Nanobody swaps against a pancrustacean sulfhydryl oxidase

Target, a sulfhydryl oxidase from Pancrustacea: MPSHGIDEEEKPCRACTDFKTWAKKQNRVTSPSPSKQDIPKRTDCPLDKDELGRSSWGFLHSMASYFPEKPTHSQSSDMARFFNIFAQFYPCEPCALDFQEDIKKNPPKTSSRDELAKWLCERHNTVNVKLGKPKFDCSKVHERWRDGWLDGSCD

Starting nanobody (VHH): QVQLQESGGGLVQPGGSLRLSCAASGSISYIIDMGWYRQAPGKQREQVATINRAGITDYADSVKGRFTISRDNAKNTVYLQMNSLKPEDTAVYYCNAFAILESFPTEDSWGQGTQVTVSS

Predicted starting complex, target first:
């Protein structure tokens, strides 16, 4: 089985690199070939940094919005453990280290669904601010990730 | 590494009370779970009470209504208030903590235990 090699320090990391930067690196080292043909773009390629982040946030927010409102002790503890393990294994190392540091300062709030969803929204907004994006209104997390917008536009 | 120090055990008459404390120290970022387990001679260790960082508790049926677990997250300390003690509560009580270390891996740690004896 292939492993994500720790001992391959010079290989480009697709999950750490946005597509535009990745494409520049490929164009630098690739020369045109007379026999090269146009290859249709596939829809099943490895995720780049932005695609992975979007998919990961989508999963995490959905999970938080469906968490029990009155979790058992085990459900609450396991959710906190999950976020710490997730941060260890996230495949973009700089992203993972940033998230690890952020959740050390802001441990997961797993007392209820609403607290967890709000906590995750605040973590996401920390990233949004770093990227120059507007903050998301965290009072709307359940509309965004579980129920759909109240105006019916998701229906 | 996490070190756990229990205190508060001792000898008490039936119907009496004791308060156990357990302080965690070491290179800890934060603690997810803390709790108390007990082991009487010749018996298996059993859960008594646990509390997580969110304040949610879980009690063994045999102690519900008599024991109260609480925790001080700032001091990494857990307490067990034991009321209406019975001879069958006699055991060594062990503190347990499941922690996130400053280096970020988890650690499941146990104290050395404190004796509680309930007898006339």

The site was a largely helical face of the target, comprising a helix running through H73, S76, S77, A80, R81, N84, A87 and Q88, a second helical stretch with Q100, I103 and K104, and a loop carrying P107 and S111. In the starting design, the binder's CDR2 gathered around target H73 and reached that loop, CDR1 lay over the middle of the first helix, and CDR3 spanned both helices. Residues are numbered sequentially along each chain, without an antibody numbering scheme, and every swap was made in the binder.

All structures and binding outcomes here were computed, and none was measured. Each mutant was built on the current lead, the best design up to that point, and compared with it.

1. T50->L + F98->Y improved predicted binding over the starting design. In CDR2, T50 had formed a hydrogen bond with target H73, and leucine replaced this with a nonpolar contact against the same histidine. In CDR3, Y98 rested against target R81 as the phenylalanine had. A histidine ring can suit an aliphatic neighbour, and tyrosine keeps an aromatic face beside the arginine while adding a polar edge. Either swap could have supplied the gain, and both were carried forward in the current lead.

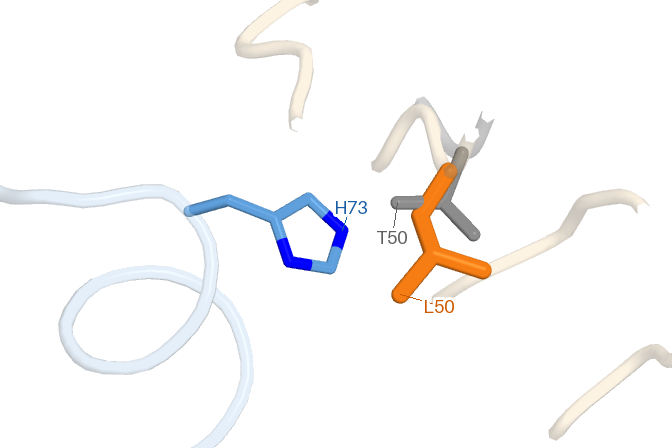
T50->L is shown beside target H73, with the old side chain in gray, the new one in orange and the target's residues in blue. Only one of the repeated predictions is pictured each time, with dashes for its possible hydrogen bonds; only those that persist from model to model count as bonds in the text.

2. Y30->L was predicted to weaken binding greatly. The CDR1 tyrosine had hydrogen-bonded to target N84 and lain against target P107. With leucine, the complex could not be modelled reliably, so the new contacts are unknown. Leucine lacks both the hydroxyl and the flat ring that pairs well with proline, which may explain the loss. Y30 was retained.

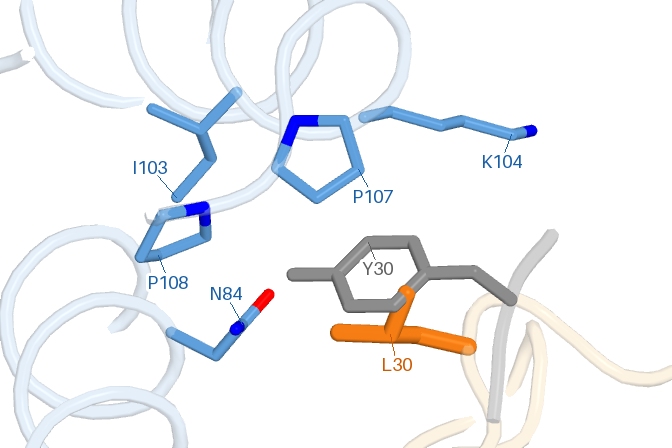
Y30->L is shown with target N84, I103, K104, P107 and P108.

3. With I32->P, computed binding went down sharply. I32 in CDR1 had sat against target S77, A80 and R81, where the small alanine leaves room on the helix for a branched hydrophobic side chain. The proline mutant had no dependable placement on the target. Proline probably covered less of this patch, and its restricted backbone may also have distorted the loop. The swap was discarded.

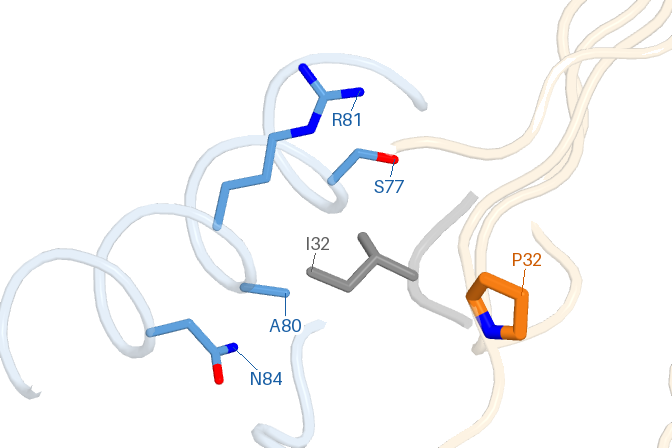
I32->P is laid onto the earlier design's pose, next to target S77, A80, R81 and N84.

4. Y30->N greatly reduced predicted binding. No trustworthy arrangement of the complex emerged to show what replaced the tyrosine's contacts with target N84 and P107. Asparagine can form hydrogen bonds, but it is much shorter and has no ring. Taken with the leucine result, this suggested that the position needed tyrosine's reach or aromatic surface, beyond simple polarity or hydrophobicity. The current lead again kept Y30.

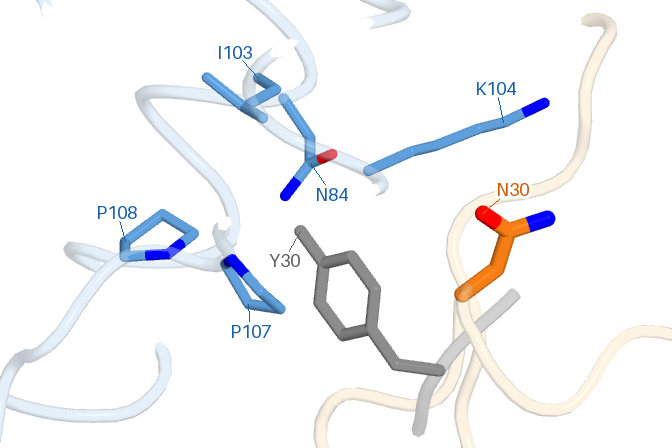
Y30->N appears among target N84, I103, K104, P107 and P108.

5. For I56->M, computed binding fell steeply. The CDR2 isoleucine had leaned on target H73, while the longer methionine touched H73 and extended to target P71, T72 and S76. These wider contacts do not explain the drop. One possibility is that holding a flexible chain in place cost more than the extra surface returned, compared with the stiffer, branched isoleucine. I56 stayed.

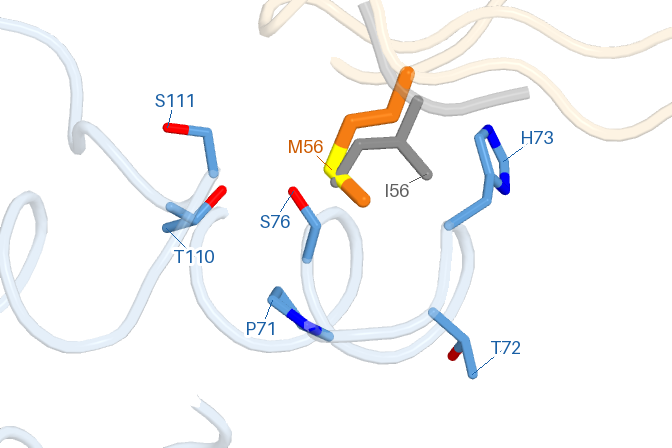
I56->M is drawn with target P71, T72, H73, S76, T110 and S111.

6. L101->I + F104->Y, both in CDR3, was predicted to weaken binding severely. L101 had only grazed target K104, whereas binder F104 had nestled among target N84, A87, Q88, Q100, I103 and K104. How the mutant would sit on the target was left uncertain. An added hydroxyl may have been hard to fit between the helices, or isoleucine's branching near the backbone may have altered the loop. Neither swap was tested alone, and neither was kept.

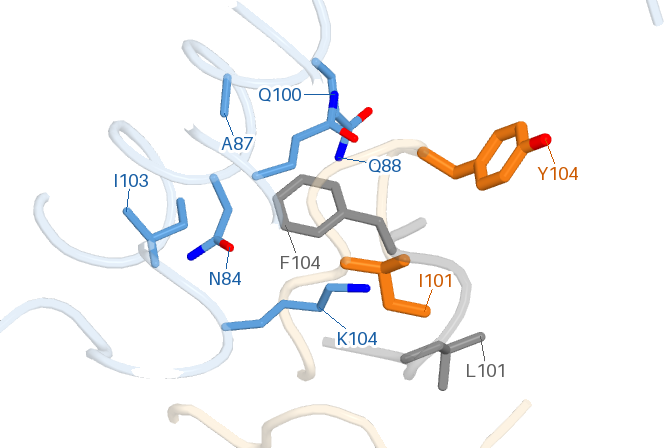
L101->I + F104->Y is overlaid on the earlier design's pose, with target N84, A87, Q88, Q100, I103 and K104.

7. L50->T + E102->R reduced predicted binding. The restored threonine hydrogen-bonded to target H73, and binder N52 bonded to that residue's backbone, as in the starting design. In CDR3, R102 preserved the main-chain hydrogen bond to target K104, but binder F104 lost touch with target N84, A87 and Q100. A positive charge near the lysine may have shifted CDR3, and removing the leucine may also have mattered. The two effects could not be separated, and the current lead kept L50 and E102.

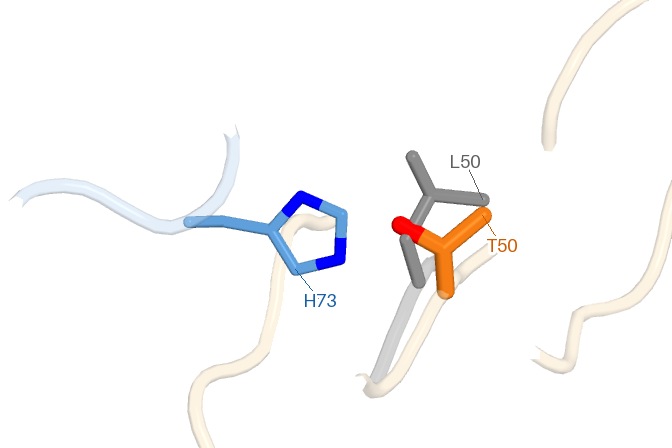
The L50->T swap is shown against target H73.

8. After A54->S, predicted binding was much reduced. The CDR2 alanine had touched target S111, and serine kept that contact while adding a hydrogen bond to target T110. Across the interface, however, binder F104 came away from target A87, I103 and K104. The new bond may have favored a slightly different tilt of the nanobody, trading hydrophobic burial in CDR3 for a local polar contact. A54 remained in place.

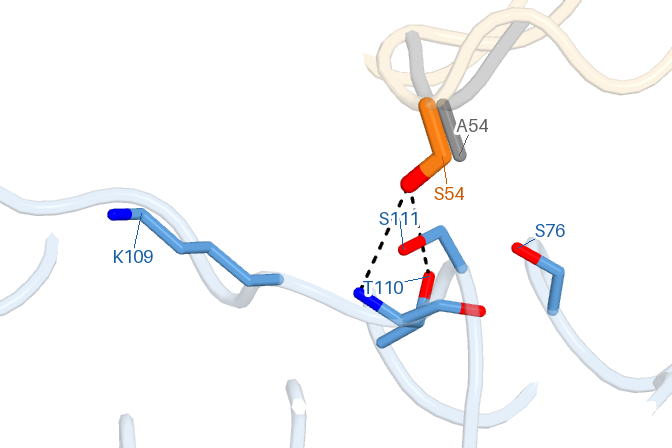
A54->S is shown near target S76, K109, T110 and S111.

9. R53->Y was predicted to strengthen binding. Both the old and the new CDR2 side chain lay against target P107, so the contact partner stayed the same. The likely difference was in the quality of that contact, since an aromatic face stacks well on a proline ring and is less mobile than a long, charged arginine. This mutant became the current lead, with Y53 joining L50 and Y98.

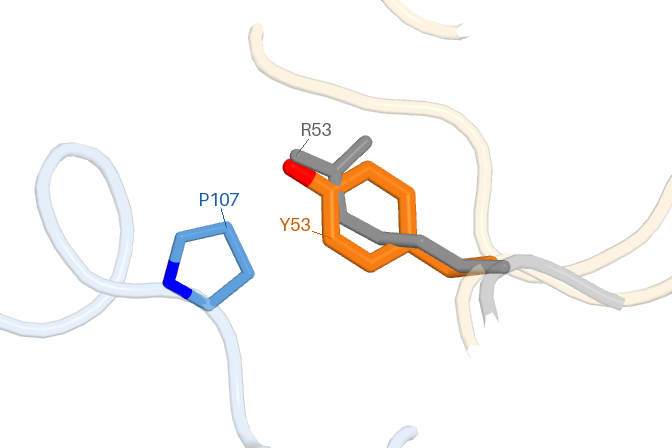
R53->Y is drawn beside target P107.

10. With I32->Y + Y98->Q, computed binding dropped by a large margin. Both new side chains hydrogen-bonded to target R81. Y32 still lay against the arginine but gave up the isoleucine's contacts with target S77 and A80, and Q98 no longer offered the arginine a ring to rest on. The added bonds apparently did not repay the loss of close nonpolar fit, although each swap's share is unknown. I32 and Y98 were retained.

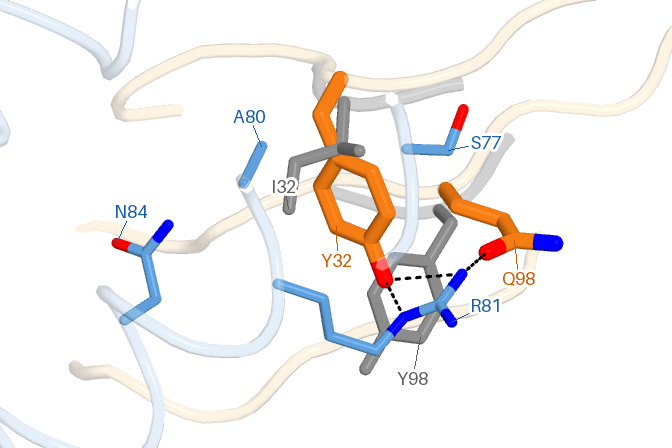
I32->Y + Y98->Q is shown with target S77, A80, R81 and N84.

11. Computed binding went up with P105->G. Neither proline nor glycine made a persistent contact with the target from this CDR3 position, but binder Y30 gained a contact with target I103. The benefit was therefore probably indirect. Freeing the backbone next to binder F104 may have let the loops settle more closely onto the helices. G105 was taken into the current lead.

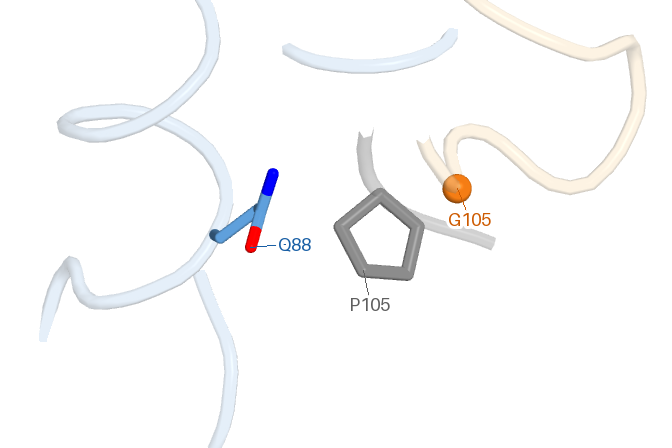
P105->G is shown with target Q88.

12. E102->P left predicted binding essentially unchanged. The main-chain hydrogen bond to target K104 survived, presumably through the carbonyl oxygen, since proline has no amide hydrogen to donate. Binder Y30 picked up a contact with target K104 and lost its hydrogen bond to target N84. Those changes may have offset each other, and the glutamate side chain appeared dispensable. With no gain from the swap, E102 stayed.

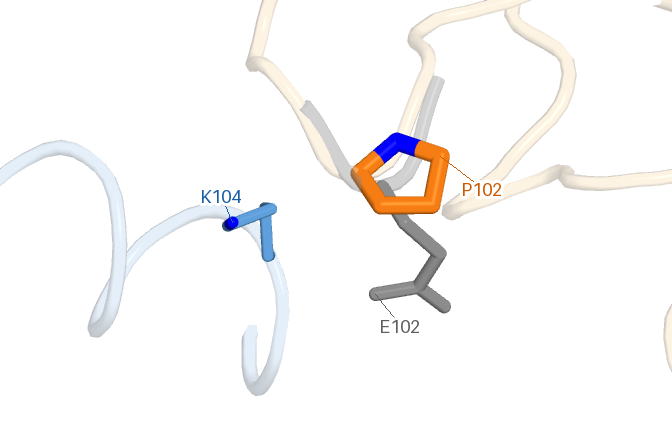
E102->P appears next to target K104.

13. D33->Q was predicted to weaken binding. The CDR1 aspartate had hydrogen-bonded to target H73 and S77 and formed a salt bridge with target R81. Glutamine kept the bond to S77, but merely touched H73 and met R81 with a hydrogen bond in place of the charge pair. Binder Y53 gained contacts with target A80 and P108, including a bond to the P108 backbone, while binder Y30 parted from target I103 and binder I56 from target S111. A short, negative side chain seemed the better match for this polar cluster, and D33 was kept.

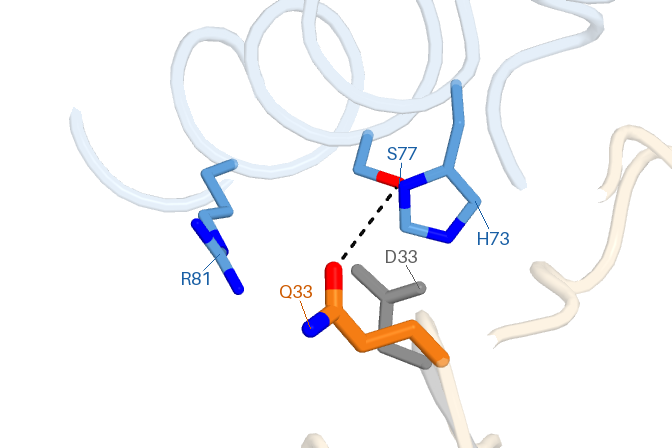
D33->Q is drawn with target H73, S77 and R81.

14. With S29->L, computed binding went down. Serine and leucine both touched target K104 from CDR1, but in the mutant the neighbouring binder Y30 lost its contact with target I103. The bulkier side chain found no new partner and may have nudged the tyrosine out of position. The current lead retained S29.

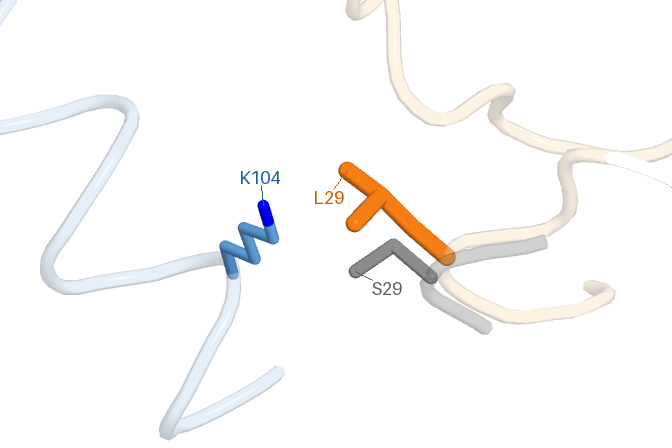
S29->L is shown beside target K104.

15. S29->G made no appreciable difference to predicted binding. Glycine only brushed target K104, where serine had rested against it. Meanwhile, binder Y30 gained close contact with target N84, and binder E102 formed a salt bridge with target K104. These gains may have balanced the lost side chain, suggesting that the position tolerated shrinking better than added bulk. The swap was not carried forward.

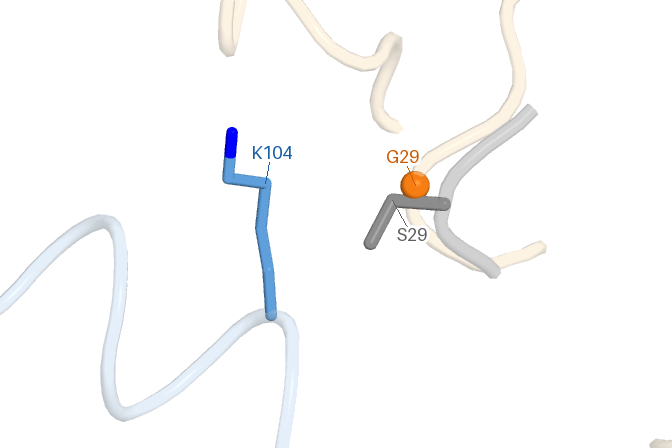
S29->G is shown beside target K104.

The best design overall was mutant 11, which carried T50->L + R53->Y + F98->Y + P105->G. Its predicted binding was greatly improved over the starting design, and its interface was modelled with confidence.

Final nanobody: QVQLQESGGGLVQPGGSLRLSCAASGSISYIIDMGWYRQAPGKQREQVALINYAGITDYADSVKGRFTISRDNAKNTVYLQMNSLKPEDTAVYYCNAYAILESFGTEDSWGQGTQVTVSS

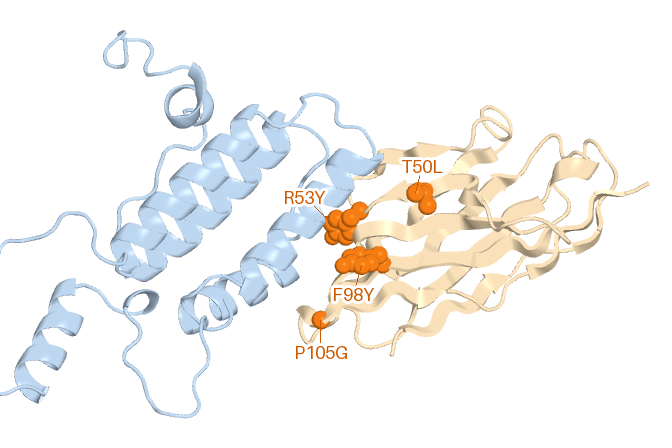
The whole final complex is shown with the target in pale blue, the binder in pale orange and the side chains that differ from the start as orange spheres.

Against this target, the predictions favor a binder that covers the helical face with aromatic and branched side chains around a compact polar core. In CDR1, they favor tyrosine at 30, reaching target N84, I103, P107 and P108, and isoleucine at 32, over target S77, A80 and R81. The polar core is best served by aspartate at 33, which pairs with target R81 and bonds to target H73 and S77. Binder N52 adds bonds to target S76 and S77, although it was never varied.

In CDR2, the preferred side chains are an aromatic ring at 53 against target P107, alanine at 54 beside target S111, and isoleucine at 56 against target H73. Leucine at 50, also on target H73, and tyrosine at CDR3 position 98, on target R81, were favored as a pair. Binder F104 bridges the target helices and appears to be an anchor, since predicted binding fell in both mutants that were seen to loosen its contacts. Glycine suits the adjacent position 105 better than proline, while position 102 acts mainly through its backbone.

The predictions argue against shortening the side chain at binder position 30, placing proline at 32, replacing the acid at 33 with glutamine, adding bulk at 29, or using serine at 54 or methionine at 56. Tyrosine at 32 or 104, glutamine at 98, isoleucine at 101 and arginine at 102 are also suspect, though each was tested only in a pair. Above all, they disfavor gaining a hydrogen bond at the expense of close nonpolar contact with the helices.